A binder for this site on the YolD-like protein has a mixed surface to satisfy. Hydrophobic side chains from the target's helices and strands lie among glutamates and arginines, so covering the oily patches also means coming to terms with the charges beside them.

The target sequence: MIRDRGKIKWTSLMLPEHVKELRDIWEEFERDTKPEVDIFALSEMEERIRYAMEYHLLLRMKIWNELKGKCEMKTGTIHYLNERDRNLMIECGDEGFVRVRVEDLISVDVVE

The starting design, a minibinder of 92 residues: GLEEQIRQTRREIRRLSRMLDYLKKQMKDAKRKAYEAYAKSGGKGDSPEEMRYEREYWRLRAAFLRVIIRKWLLFIKLRILQRRLAAQRAQQ

The two are predicted to dock like this:
């Protein structure tokens, strides 16, 4: 039995280690399978990325998050391409810079 | 079939890799020439010669970035094709 100083009594009715364990099981149950990008969509994605880089346009990107097993939406401009590591450095306003692996890029749309 | 598509994709990736090596060399050369022109002007900058090589550098860099993006997306395509081939063979 884990003793708490009373400030977490309502949460200690469920032991902390059991709460985390249940959360971990629930999260694993809800994980998606990484989407496979349609091969025909790859050429459209290339064109949109190239266009956005040339005209410094915002991109709305659907990005796979391997840790969470979910896709996330990010909007930003391409700041830098790291050829060696195959990643894009995206400037996302208040979020600052986000590094996106090209393998995790599911779809891209230009925001005009 | 899948095996032919994989071979074609690998060939294109190798071709783009050679093109990247060529572009890297050309960019380095243009950058050197721009610096040499800068030095000739006594460090003043903005000579017509320096500006010509700087424009060439930026033109080459744009091409370089386009080739990188295309190569990356071909790697993704290659992995998709390889997974499909593996799945096809597992069903036999």
């Amino acid at each position: 039995m884990i003793r708490d100083r009373g400030k977490i009594k309502w949460t200690s009715l469920m032991l902390p280690e059991h709460v985390k364990e249940l959360r971990d099981i629930w999260e694993e149950f809800e994980r998606d399978t990484k989407p496979e990008v349609d091969i025909f969509a790859l050429s459209e994605m290339e064109e949109r990325i190239r266009y956005a880089m040339e005209y410094h346009l915002l991109l709305r990107m659907k990005i796979w998050n391997e840790l969470k097993g979910k896709c996330e939406m990010k909007t930003g401009t391409i700041h830098y391409l790291n050829e060696r590591d195959r990643n894009l450095m995206i400037e996302c306003g208040d979020e600052g810079f986000v590094r996106v692996r090209v393998e995790d890029l599911i779809s891209v749309d230009v925001v005009e | 079939g899948l095996e032919e598509q994989i071979r074609q994709t690998r060939r294109e990736i190798r071709r783009l890799s050679r093109m990247l090596d060529y572009l890297k060399k050309q960019m380095k050369d243009a950058k050197r020439k721009a610096y040499e022109a800068y030095a000739k002007s006594g460090g003043k900058g903005d000579s017509p010669e320096e500006m010509r090589y700087e424009r060439e550098y930026w033109r080459l860099r744009a091409a370089f970035l386009r080739v990188i993006i295309r190569k990356w997306l071909l790697f993704i395509k290659l992995r998709i094709l390889q997974r499909r081939l593996a799945a096809q063979r597992a069903q036999q």

The binder meets the target mainly through its second helix, where all the mutations below fall. Each trial alters the current lead, the best design up to that point. All structures and changes in binding are computed rather than measured, reflecting how a model judges each variant's interface.

## Trial 1: R66M

What happens when R66M replaces a charged side chain with a neutral one? Affinity is expected to stay about the same, and the starting design remains the current lead. The binder's R66 forms a salt bridge with target E54 but also lies against the like-charged target R50. Methionine still touches R50 and has neither charge interaction, so the lost attraction and the relieved repulsion may cancel.

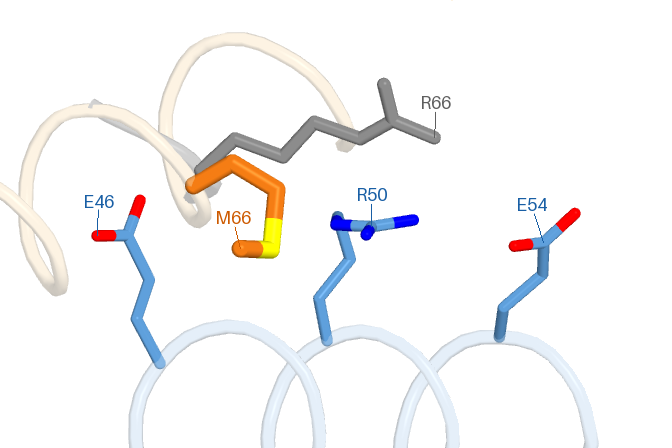
R66M near target E46, R50 and E54, with the old side chain in gray, the new one in orange and target residues in blue. Dashes in these pictures mark polar contacts in a single prediction; only those that persist from model to model count as bonds in the text.

## Trial 2: I80Y

How does the aromatic ring of I80Y fare? It is expected to reduce affinity and is not kept. The binder's I80 rests against target E36 and I39. Tyrosine may be too bulky there, though the variant cannot be placed reliably on the target, leaving its contacts unknown.

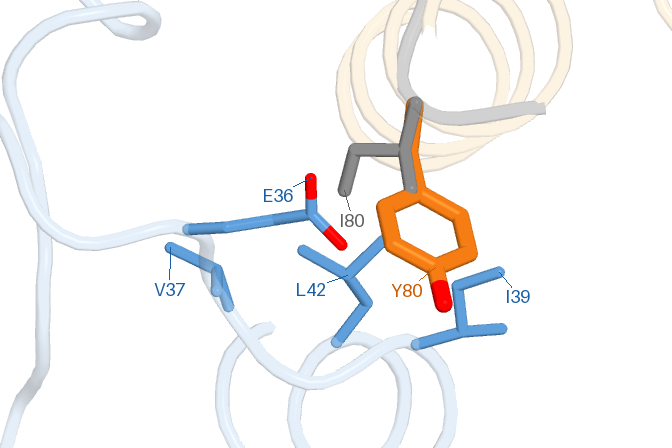
I80Y laid onto the earlier design's pose, beside target E36, V37, I39 and L42.

## Trial 3: R79N and L81M

What do R79N and L81M do together? Predicted affinity falls, and both are dropped. The binder's R79 pairs with target E103 while lying near target R86, and its L81 touches target I39. Asparagine cannot form that salt bridge, a plausible cost, but the variant's placement is uncertain and either mutation could be responsible.

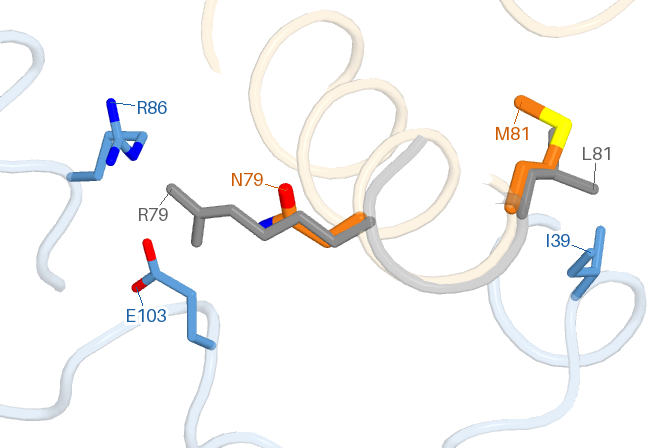
R79N and L81M with target I39, R86 and E103.

## Trial 4: L73N and I80H

What comes of the more polar pair L73N and I80H? They are expected to reduce affinity, so the current lead stands. The binder's L73 nestles against target L42, M45 and E46, and its I80 against E36 and I39. No dependable complex emerges for the variant; polar groups probably cover these largely nonpolar patches less well.

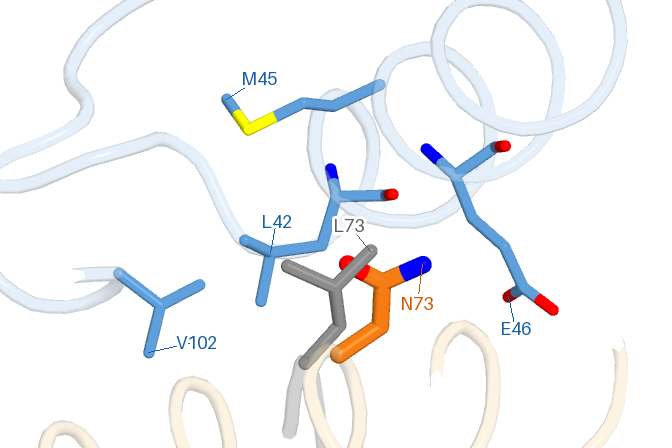
L73N overlaid on the earlier pose, with target L42, M45, E46 and V102.

## Trial 5: L73R

How does the site respond to L73R? Lower affinity is predicted, and leucine stays. Arginine could in principle pair with target E46, but the model settles on no binding arrangement. The leucine's other neighbors, target L42 and M45, are likely poor company for a charge.

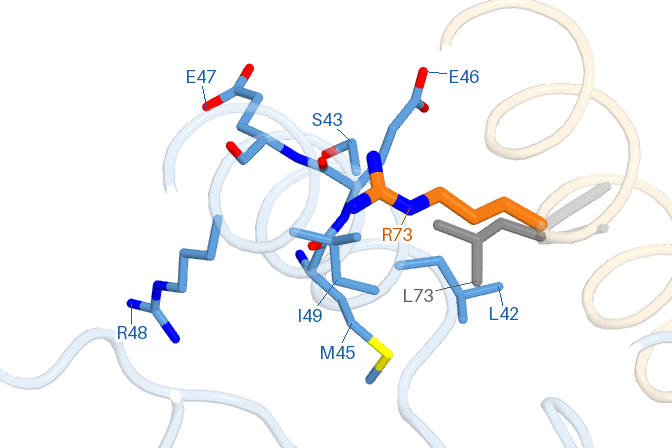
L73R on the earlier pose, among target residues including L42, M45, E46 and I49.

## Trial 6: I68M

Does I68M, an exchange of hydrophobic side chains, matter? Yes, it is expected to reduce affinity and is set aside. The binder's I68 leans on target E83. Where methionine would sit is unresolved, and the contacts do not explain the loss.

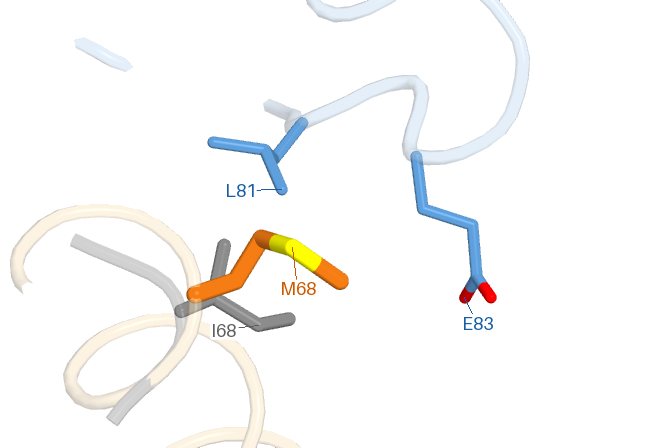
I68M beside target L81 and E83.

## Trial 7: K77L

What is the effect of K77L? Expected affinity drops, so lysine is retained. The binder's K77 lies against target I39, which might seem a natural partner for leucine, yet the variant has no well-defined position on the target. Perhaps lysine suits this spot because its carbon chain can touch I39 while its charged tip stays in water.

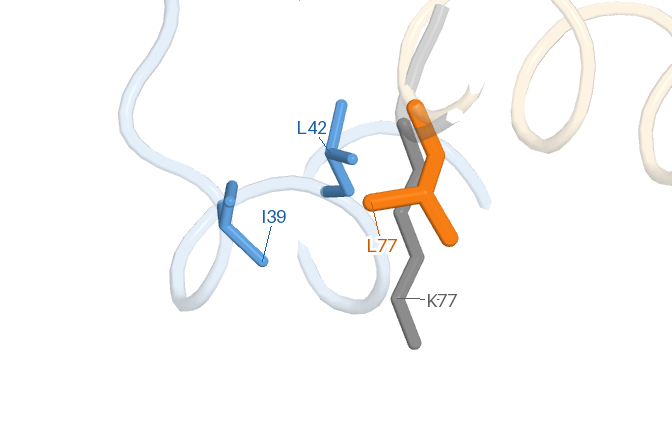
K77L next to target I39 and L42.

## Trial 8: L65M and F75A

What follows from combining L65M with F75A? The pair is expected to enhance affinity, and this variant becomes the current lead. Methionine keeps the leucine's contacts with target M53 and L81, while alanine only grazes target R86, where phenylalanine had rested. Elsewhere, binder I69 loses target M53, and binder I80 and R84 lose target E36. These losses do not explain the gain, and neither mutation can be credited alone.

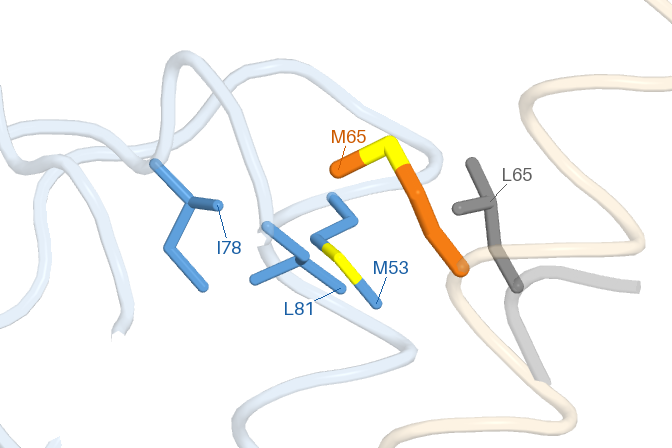
L65M with target M53, I78 and L81.

## Trial 9: W72L

What if W72L trades tryptophan for a smaller hydrophobic residue? It is expected to reduce affinity sharply and is rejected. The binder's W72 spreads across target L81, N82, E83, R86, N87 and V102. Leucine probably cannot span the surface that the broad, flat ring covers, and the variant finds no convincing fit.

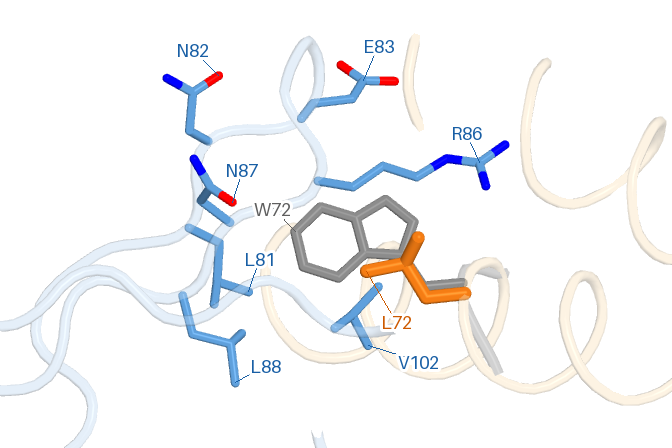
W72L superimposed on the earlier pose, with target L81, N82, E83, R86, N87, L88 and V102.

## Trial 10: I80H

How does I80H behave on its own? A large loss of affinity is predicted, and isoleucine stays. In the current lead, I80 contacts target I39; the histidine's contacts cannot be established. Together with the tyrosine result, this suggests that the position prefers an aliphatic side chain to a ring bearing polar atoms.

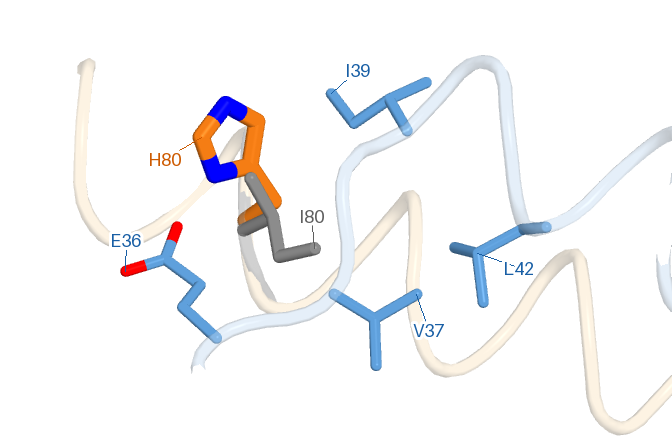
I80H laid onto the earlier pose, near target E36, V37, I39 and L42.

## Trial 11: I69R and R70I

What happens when I69R and R70I swap neighboring residues? The swap is expected to reduce affinity greatly and is discarded. The binder's I69 sits against target I49 and L81, while its R70 forms a salt bridge with target E46. The new complex is uncertain, but the swap would put a charge against hydrophobic residues and remove the glutamate's partner. Either change could be costly, even though the overall composition is the same.

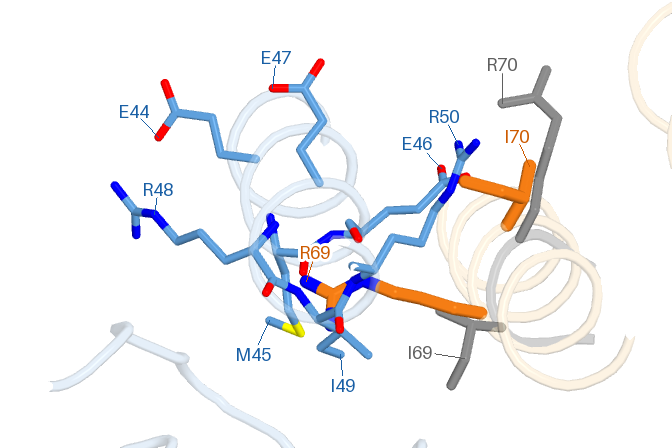
I69R and R70I on the earlier pose, facing target residues including E46, I49 and R50.

## Trial 12: F64A and R83F

Where do F64A and R83F take the design? Predicted affinity falls steeply, and neither is kept. In the current lead, F64 touches target E83, and R83 makes a salt bridge with target E36. Alanine removes the ring and phenylalanine the charge, but without a trustworthy structure or separate tests the loss cannot be apportioned.

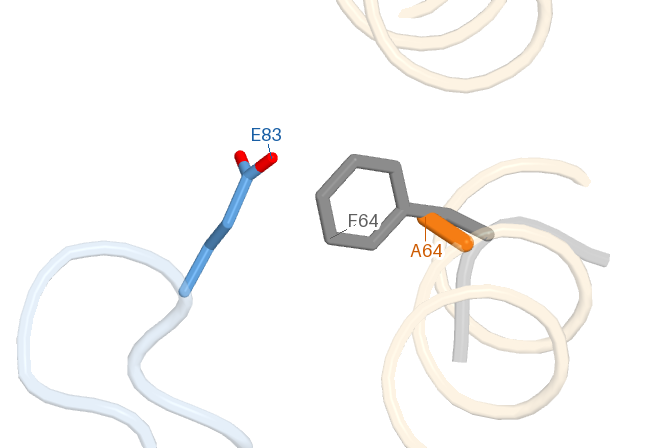
F64A overlaid on the earlier pose, beside target E83.

## Trial 13: R61T and I80Y

What about I80Y in the company of R61T? The combination is expected to reduce affinity markedly, leaving the current lead in place. The binder's R61 lies against target Y80, and its I80 against target I39; the variant cannot be positioned with confidence. I80Y is already unfavorable alone in the starting design, so it probably contributes, while the role of R61T is unknown.

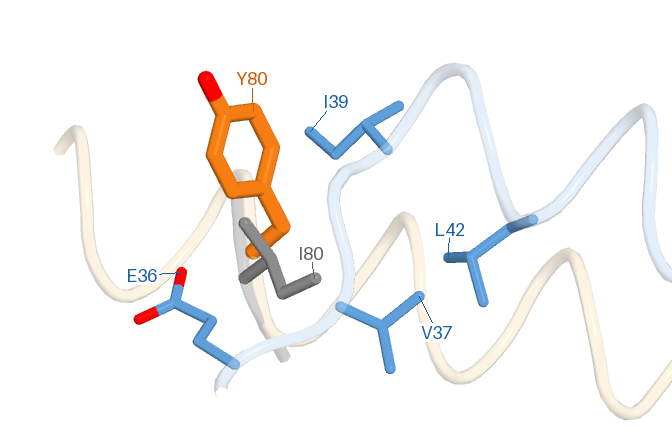
I80Y set on the earlier pose, with target E36, V37, I39 and L42.

## Trial 14: M65G

What does removing a side chain with M65G do? It is expected to enhance affinity greatly and joins the current lead. Methionine contacts target M53 and L81, which glycine hardly reaches, but binder I69 now regains its contact with M53. Glycine usually destabilizes a helix, so one reading is that the freed space lets this helix settle more comfortably against the target, outweighing that cost.

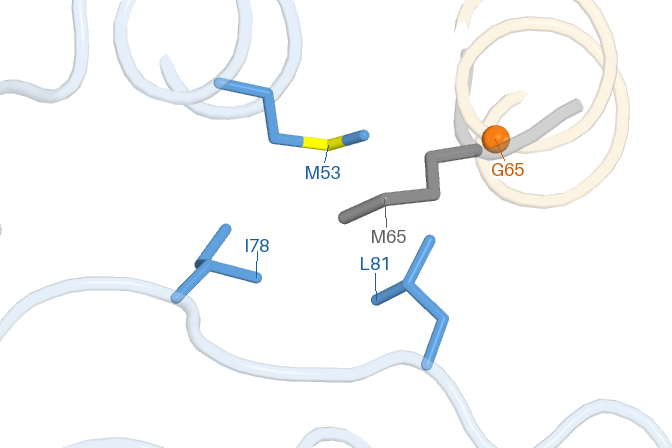
M65G near target M53, I78 and L81.

## Trial 15: R83L

How much difference does R83L make? Affinity is predicted to drop substantially, so arginine remains. Leucine cannot reproduce the salt bridge from binder R83 to target E36, and no reliable complex is obtained. This single mutation suggests that the charge pair matters, which would also fit the earlier result involving R83F.

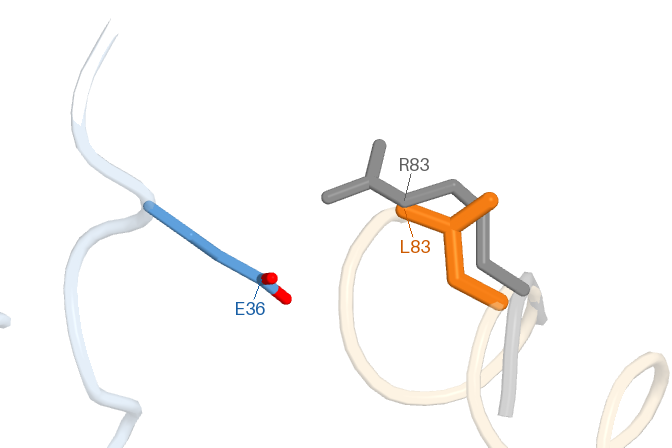
R83L laid onto the earlier pose, next to target E36.

## Trial 16: I69M and R79E

What results from I69M with R79E? They are expected to reduce affinity strongly and are not carried forward. The binder's I69 contacts target I49, R50, M53 and L81; methionine keeps I49 and L81 and reaches L88, but gives up R50 and M53. Reversing the charge at binder position 79 removes a positive charge near target R86, yet the glutamate finds no lasting partner. Either the shifted packing or the reversal may account for the decline.

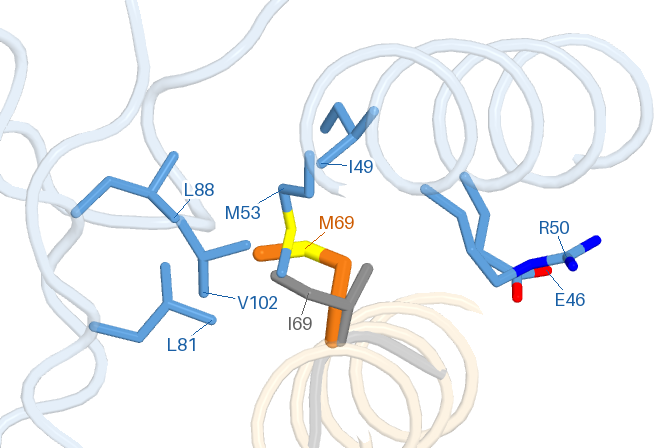
I69M among target residues including I49, R50, M53, L81 and L88.

## Trial 17: I68L and A75Q

How do I68L and A75Q compare with the current lead? They are expected to enhance affinity, and both are adopted. Leucine preserves the isoleucine's contact with target E83 and adds target L81. Glutamine makes a hydrogen bond to target R86, where alanine had no consistent contact. Added hydrophobic contact and a neutral acceptor for the arginine could both help, and this trial does not separate them.

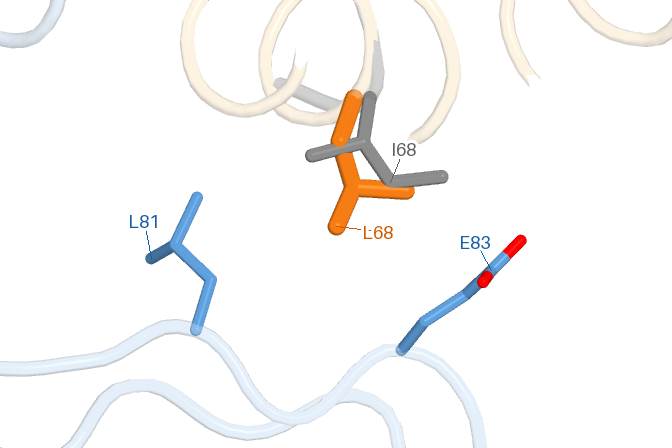
I68L with target L81 and E83.

## Trial 18: F64H and R70Y

What is the outcome of F64H plus R70Y? Much lower affinity is predicted, and the current lead is unchanged. At binder position 64, both rings only brush target E83. Tyrosine at 70 still lies against target E46 but loses the arginine's salt bridge to it, along with a repulsion from target R50. The missing bridge is the more visible explanation, although F64H cannot be excluded.

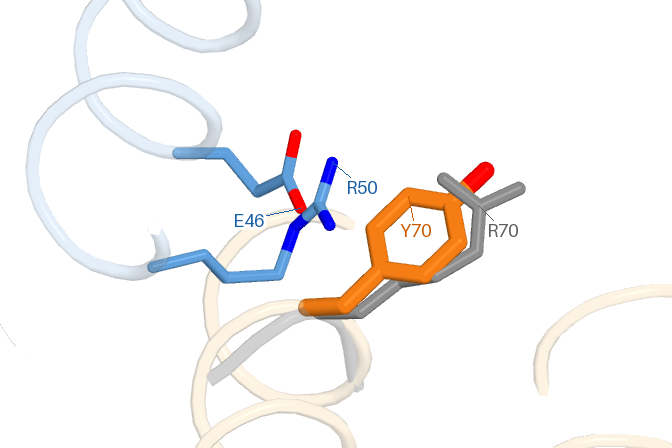
R70Y beside target E46 and R50.

## What this target wants

The best design is the one from trial 17. It differs from the start by L65G, I68L and F75Q, its interface is modelled with confidence, and its predicted affinity is far higher.

Its sequence: GLEEQIRQTRREIRRLSRMLDYLKKQMKDAKRKAYEAYAKSGGKGDSPEEMRYEREYWRLRAAFGRVLIRKWLLQIKLRILQRRLAAQRAQQ

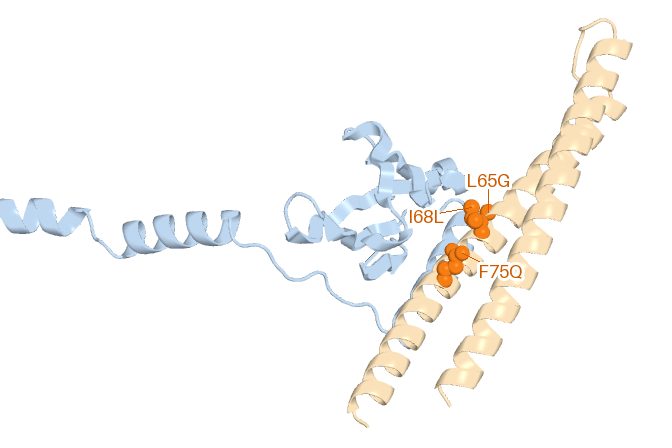
The whole final complex, with the target in pale blue, the binder in pale orange and the side chains that differ from the start as orange spheres.

The predictions favor a hydrophobic stripe along the binder's second helix. A broad aromatic ring at W72 covers the target's strand residues, including L81, R86 and L88. Aliphatic side chains flank it: I69 on target I49, M53 and L81, L73 on target E46, and I80 on target I39. The binder's I76, on target L42 and V102, completes the stripe but is untested.

Around this stripe, the predictions favor positive charges facing the target's glutamates, most clearly binder R83 with target E36. The pairings of binder R70 with E46 and binder R79 with E103 are probed only by double mutations, and that of binder K24 with E83 not at all. Lysine is preferred to leucine at binder position 77.

Opposite target M53 and L81, glycine does best of the residues tried at binder position 65, despite making less contact. Leucine at 68 and a hydrogen-bonding glutamine at 75 are favored as a pair. The binder changes that the predictions argue against are shrinking W72, putting a charge at 73, placing tyrosine or histidine at 80 or methionine at 68, and removing the charge of R83.